Design review: an antibody Fv against a Roadblock/LAMTOR2 domain-containing protein

The target is a Roadblock/LAMTOR2 domain-containing protein from Candidatus Helarchaeota archaeon.

Target sequence, possibly a single domain: MSYDDLVNNIMTQNPSITAIAIESNGSIIYQTSNWDLSGDLSSVIGIWSSSQGGGSLNIQGIKYICLEVIPERLIATNVKGQGHIVAFKGNSGNRIITYVSPDGDTRGALAVLTELAAYF

Starting Fv, numbered sequentially along each chain: VH: QVQLVQSGAEVKKPGASVKLSCKASGYTFALRFINWVRQAPGQGLEWIGRIHAKYDYTSYAQKFQGRATLTADESTSTAYMELSSLRSEDTAVYFCARRGDGSYSTGFAYWGQGTLVTVSS VL: DIQMTQSPSSLSASVGDRVTITCRASQSVSSVLNWYQQKPGKAPKLLIYAASRLQSGVPSRFSGSGSGTDFTLTISSLQPEDFATYYCQQGKRLPLTFGQGTKVEIK

Folding the sequences together gives this model.
Amino acid sequence: MSYDDLVNNIMTQNPSITAIAIESNGSIIYQTSNWDLSGDLSSVIGIWSSSQGGGSLNIQGIKYICLEVIPERLIATNVKGQGHIVAFKGNSGNRIITYVSPDGDTRGALAVLTELAAYF
Amino acid sequence: QVQLVQSGAEVKKPGASVKLSCKASGYTFALRFINWVRQAPGQGLEWIGRIHAKYDYTSYAQKFQGRATLTADESTSTAYMELSSLRSEDTAVYFCARRGDGSYSTGFAYWGQGTLVTVSS
Amino acid sequence: DIQMTQSPSSLSASVGDRVTITCRASQSVSSVLNWYQQKPGKAPKLLIYAASRLQSGVPSRFSGSGSGTDFTLTISSLQPEDFATYYCQQGKRLPLTFGQGTKVEIK
């Protein structure tokens, strides 16, 4: 499966999604060239897998406060208006982690990821 | 098999509202957008908007913002489109449609049969 | 809004002819361009998606090409069931927009 086609489809359907990474079994298997989550991935997965639900993430030096953390998805936002993180678990168990621009709608991002969940 | 089955034809007077339905089957309704497209007699196709039932997320073409209202009922797998303040130029066949399957599918592969709305005095 | 302009608005052709329909977008839609066939009283039928990909169940005489702003639908050998109206549609940006249509008629 080509993740380039999937990622292009996601960003086309929601242009507020401007960076994407895809994780499988604790490793980055795809990421857009404008984003490198390799140093942050373990903490993101740790928060997502935690039974405590919530907390904060740091991704490339920007802090995001978790608004929703459940097994299927994670939503976090930067309180200084520097954007949002919207992440979703696909049907195969791979996780897609997206950056959403400050003016973007995180529910719109979830809708697109959910529609394409069969493909990651 | 994916099916979209729409409500029957409507005749309305100017100024009234109409609420059309689109019942989906053959897939998980809540997880996919339902799009609404209309076609006036002898004219082309015009996108109205779309709704994602699970997140109650809607988008509208600017022309319909404020007049069209999209809703969905997950329990009955039914999408609704309400159009208010009807005028004669709203006479059209109204379709619901869903994108095809596939990671790169961008077109509407599934369409309802269409509902004719006639607005006349 | 992205305006989609089809050319020609109508054409007359005979069975067996090669038919070419073009679609121009007012700004780039990358490859996010779809083609539909519509017969009177029926819903549109998807033929081509992503500019050049053939929808399942669509005969191979239909093909699509192009990217950016200029796109072409080709029917390599027109069949009696192909007399219909054809629409292009961009899926790149909301609002989604369609071309005005191209009616293909019997000569």

Every structure here is modeled, and every binding outcome is a prediction drawn from that model rather than a measurement.

The first design swaps heavy-chain L31->D, and the predicted effect is stronger binding. Both side chains rest against target T114 from CDR-H1, so their own contacts do not explain the gain. Nearby, heavy-chain K54 comes to lie against T114 and is no longer close to the like charge of target R73, though that shift may be incidental. This becomes the working design.

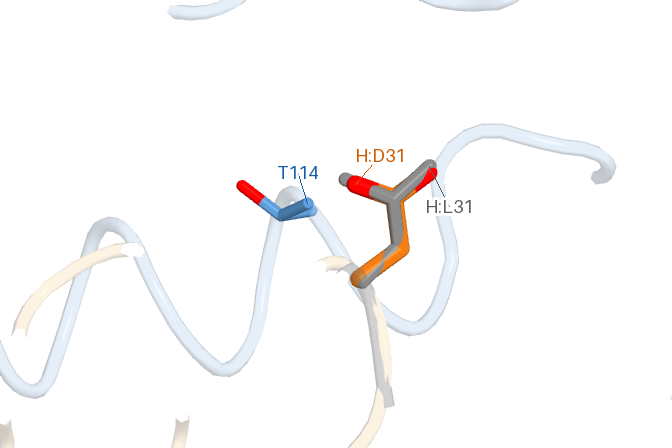
Heavy-chain L31->D beside target T114, with the old side chain in gray, the new one in orange and the target in blue. Each close-up shows one of several predicted models, with close polar atoms joined by dashes; a bond that most other predictions lack is treated as absent in the text.

Predicted affinity after heavy-chain S103->V stands above that of the working design. In CDR-H3, serine touches target L6 and Y119 and has a backbone hydrogen bond to target N9. Valine keeps all of this and also reaches target M1. A branched, nonpolar side chain probably suits these hydrophobic neighbors better than a hydroxyl does. The salt bridge from light-chain R53 to target D5 is lost, but the swap is carried forward.

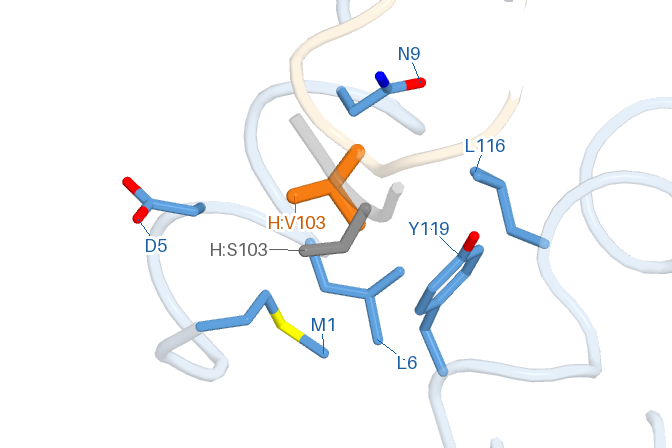
Heavy-chain S103->V among target M1, D5, L6, N9, L116 and Y119.

Once heavy-chain H52->F/Y104->L is made, the binder is expected to grip the target more tightly than the working design does. In CDR-H2, phenylalanine gives up histidine's hydrogen bond to the backbone of target A111, stays against A111 and T114, and extends to target E115. In CDR-H3, leucine remains against target D5 without tyrosine's hydrogen bond to it. Heavy-chain R99 also loses its salt bridge to E115. Nonpolar fit may outweigh these polar losses, although neither swap can be credited alone. Both enter the working design.

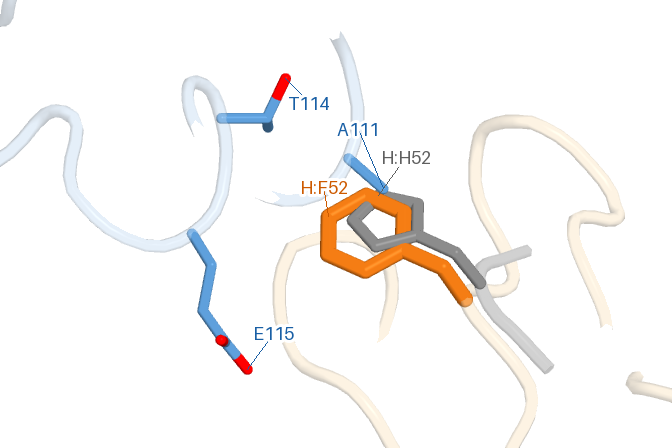
Heavy-chain H52->F with target A111, T114 and E115.

Following heavy-chain D31->G/D101->Y, computed affinity stays about where it was. Glycine gives up the contact with target T114 and only grazes target E115, while CDR-H3 position 101 just brushes target Y119 as either aspartate or tyrosine. Neither aspartate looks essential, unless the two changes offset each other. The working design is unchanged.

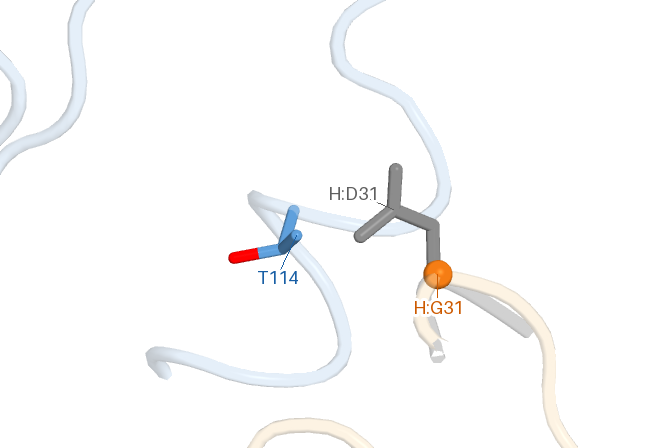
Heavy-chain D31->G beside target T114.

The predicted effect of heavy-chain D31->T/F52->G/Y55->N is that binding gets far weaker. In the working design, these residues together cover target L110, A111, T114 and E115, and heavy-chain Y55 adds a hydrogen bond to T114 and a backbone one to target R107. The variant cannot be placed reliably on the target, so its contacts are unknown. Taking both aromatic rings off this helix is a plausible cause, but the swaps cannot be separated. None is kept.

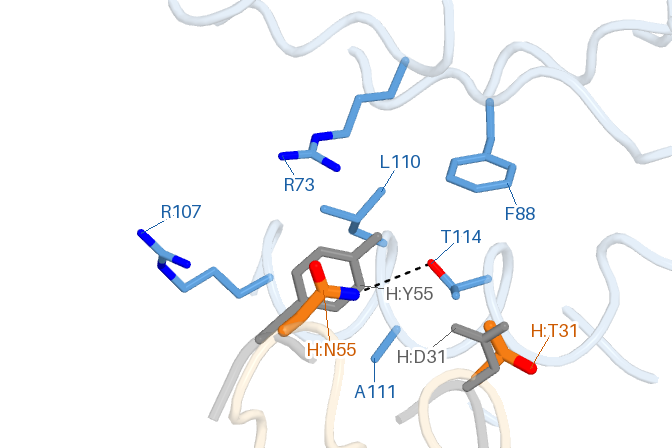
Heavy-chain Y55->N/D31->T with target R73, F88, R107, L110, A111 and T114.

Modeled affinity after heavy-chain R99->P is roughly level with that of the working design. The CDR-H3 arginine lies against target Q13 and hydrogen-bonds to it, whereas proline makes no lasting contact. Heavy-chain R50 picks up a hydrogen bond to Q13, which may compensate. Contacts from heavy-chain D31 to target T114 and from light-chain V32 to target T12 also lapse. The swap is not adopted.

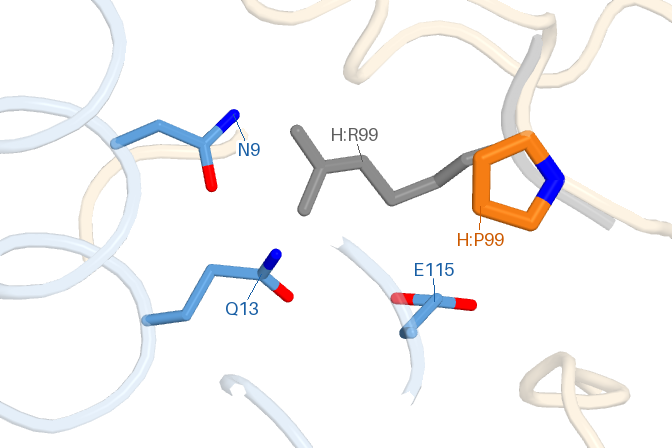
Heavy-chain R99->P near target N9, Q13 and E115.

With heavy-chain F52->T in place, the binder is predicted to hold the target more loosely than the working design does. Phenylalanine spans target A111, T114 and E115, but threonine reaches only A111, and heavy-chain F33 stops leaning on E115. A new hydrogen bond from heavy-chain R50 to the backbone of target Q13 does not make up the difference. This lone swap suggests that the position needs a broad side chain to bridge neighboring turns of the helix. Phenylalanine stays.

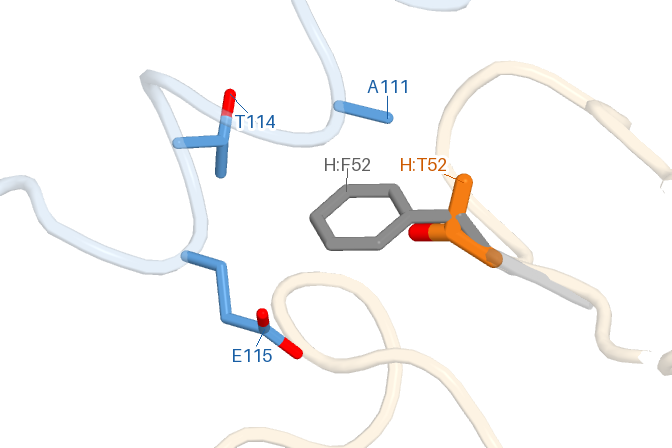
Heavy-chain F52->T with target A111, T114 and E115.

Following heavy-chain D31->N/V103->I, predicted affinity is essentially maintained. Asparagine meets target T114 as aspartate does. Isoleucine reproduces valine's contacts with target M1, D5, L6 and Y119 and its backbone hydrogen bond to target N9, so the extra carbon finds no new partner. Light-chain V32 leaves target T12, and heavy-chain K54 is again near target R73, which cautions against reading much into that pair of like charges. Neither swap is carried forward.

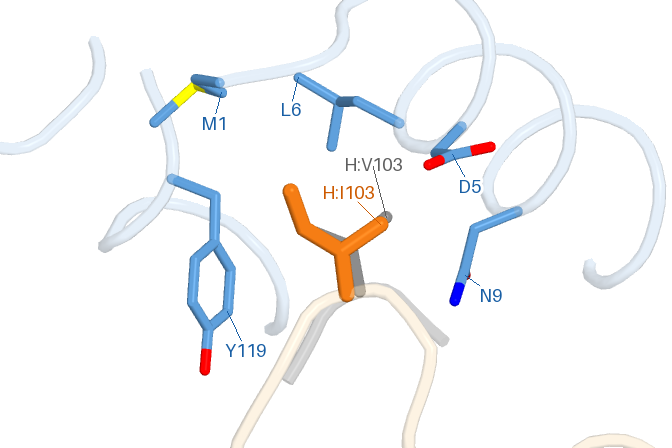
Heavy-chain V103->I among target M1, D5, L6, N9 and Y119.

The expected effect of heavy-chain A30->T/R50->N/S105->P is that binding gets stronger. Position 30 in CDR-H1 has no stable contact before or after, and position 50 in CDR-H2 gives up a glancing touch on target Q13. In CDR-H3, proline settles against target N9, where serine had no steady partner. Heavy-chain L104 gains a backbone hydrogen bond to N9, and heavy-chain R99 regains its salt bridge to target E115, while heavy-chain F52 loses touch with E115. Proline may hold the loop in a favorable shape, but the gain belongs to the set as a whole. All three swaps join the working design.

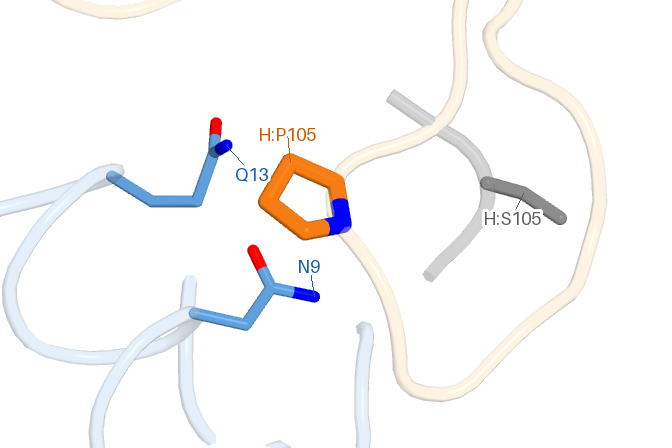
Heavy-chain S105->P near target N9 and Q13, with the old binder laid onto the new pose.

Computed affinity after heavy-chain F33->L falls below that of the working design. The CDR-H1 phenylalanine lies across target A111 and E115. Leucine keeps the E115 contact and the backbone hydrogen bond to it but loses A111, and the return of heavy-chain F52 to E115 does not rescue the design. A small alanine leaves room on a helix surface, and the flat ring probably fills it better. The swap is dropped.

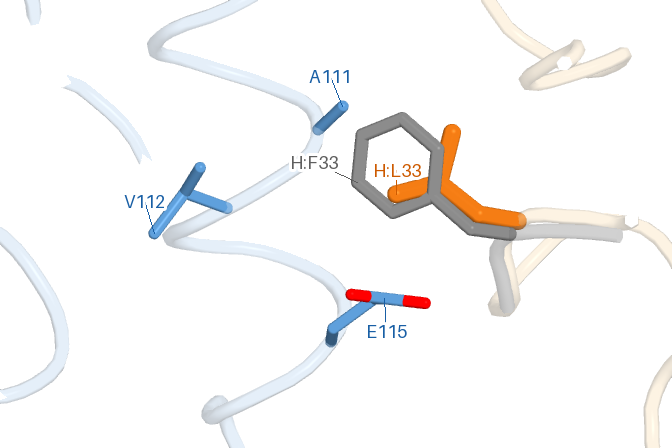
Heavy-chain F33->L with target A111, V112 and E115.

Once heavy-chain R32->Y/G102->T is made, the modeled grip is about as tight as that of the working design. In CDR-H1, tyrosine stays against target E115 but cannot form arginine's salt bridge, and heavy-chain R99 likewise trades its bridge for simple contact. Threonine preserves glycine's backbone hydrogen bond from CDR-H3 to target Y119, while light-chain V32 parts from target T12. Covering E115 may matter more than pairing with its charge. The working design stays as it is.

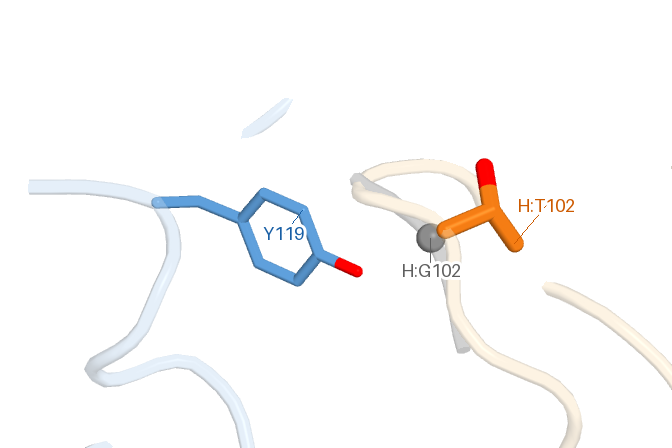
Heavy-chain G102->T beside target Y119.

Following heavy-chain Y55->I, predicted affinity decreases relative to the working design. Isoleucine keeps the CDR-H2 contacts with target R107, L110 and A111 and the backbone hydrogen bond to R107, but it has no hydroxyl to offer target T114. Backbone hydrogen bonds from heavy-chain D56 to R107 and from heavy-chain L104 to target N9 also disappear. Heavy-chain K54 replaces heavy-chain D31 against T114, and heavy-chain Y57 gains a hydrogen bond to target D105. Hydrophobic bulk alone seems insufficient here, perhaps because the ring and its polar tip both help seat the loop. Tyrosine is retained.

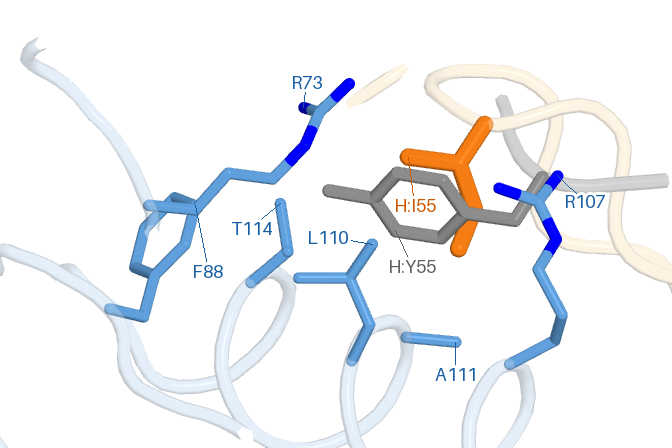
Heavy-chain Y55->I with target R73, F88, R107, L110, A111 and T114.

The predicted effect of heavy-chain F33->R/G102->H together with light-chain V32->P is much weaker binding. Arginine keeps the existing contacts with target E115 and adds a salt bridge to it and a hydrogen bond to target Q13, yet it loses target A111. Histidine retains the backbone bond to target Y119, and the CDR-L1 proline still meets target T12. Elsewhere, heavy-chain F52 regains E115, heavy-chain R99 loses its salt bridge, and heavy-chain L104 loses its bond to target N9. As with leucine at heavy-chain position 33, removing the ring from A111 is a likely cost, though the other swaps may contribute. None is kept.

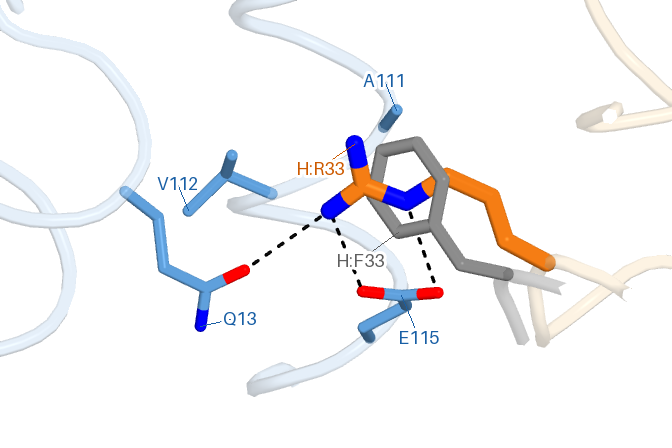
Heavy-chain F33->R with target Q13, A111, V112 and E115.

Expected affinity after heavy-chain L104->I stands about level with that of the working design. Both isomers rest against target D5. The backbone hydrogen bond to target N9 is lost with isoleucine, which suggests that this bond contributes little by itself. Leucine remains.

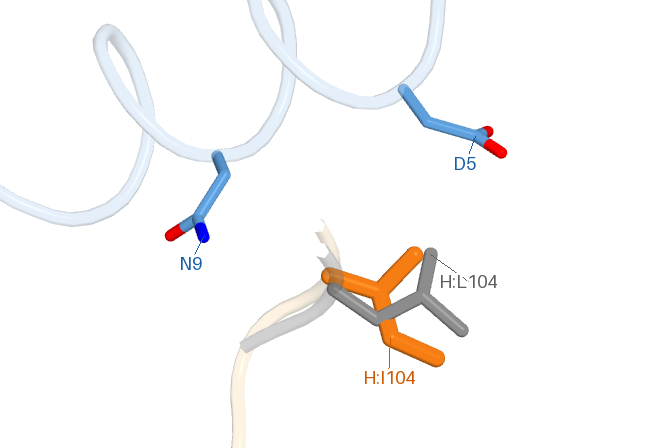
Heavy-chain L104->I beside target D5 and N9.

The best design overall carries heavy-chain A30->T/L31->D/R50->N/H52->F/S103->V/Y104->L/S105->P. It is predicted to bind far better than the starting Fv, and its interface is modeled with confidence.

Final sequence: VH: QVQLVQSGAEVKKPGASVKLSCKASGYTFTDRFINWVRQAPGQGLEWIGNIFAKYDYTSYAQKFQGRATLTADESTSTAYMELSSLRSEDTAVYFCARRGDGVLPTGFAYWGQGTLVTVSS VL: DIQMTQSPSSLSASVGDRVTITCRASQSVSSVLNWYQQKPGKAPKLLIYAASRLQSGVPSRFSGSGSGTDFTLTISSLQPEDFATYYCQQGKRLPLTFGQGTKVEIK

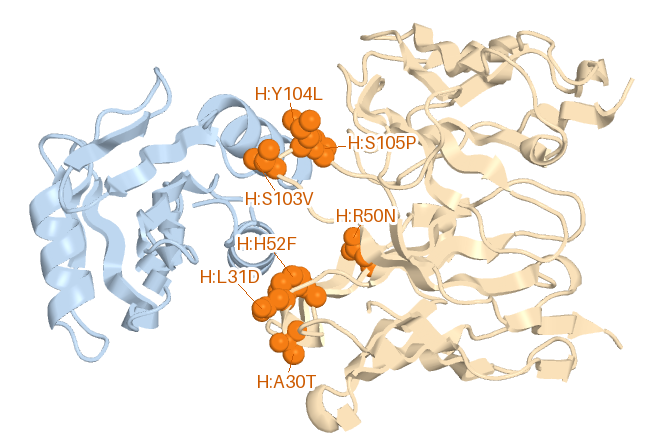
The whole final complex, with the target in pale blue, the binder in pale orange and the side chains that differ from the start as orange spheres.

The predictions favor aromatic cover on the target helix that includes R107 through E115, especially around A111. That means phenylalanine at heavy-chain positions 33 and 52, and tyrosine at heavy-chain 55, where it also hydrogen-bonds to target T114. Heavy-chain Y57 extends the cover to target D105, R107 and G108, but no design tests it. In CDR-H3, they favor a branched, nonpolar valine or isoleucine at heavy-chain 103, against target L6 and Y119. Leucine and isoleucine serve about equally at heavy-chain 104, and proline at heavy-chain 105 fits against target N9, although its support comes only from a combined change.

The models are more tolerant at heavy-chain 31, 32, 99, 101 and 102, mostly on the evidence of paired swaps, and the light chain contributes little contact. Salt bridges to target E115 can go without a clear predicted penalty. What the predictions argue against is replacing the rings at heavy-chain 33, 52 and 55 with small, aliphatic or charged side chains, even when new polar contacts come in return.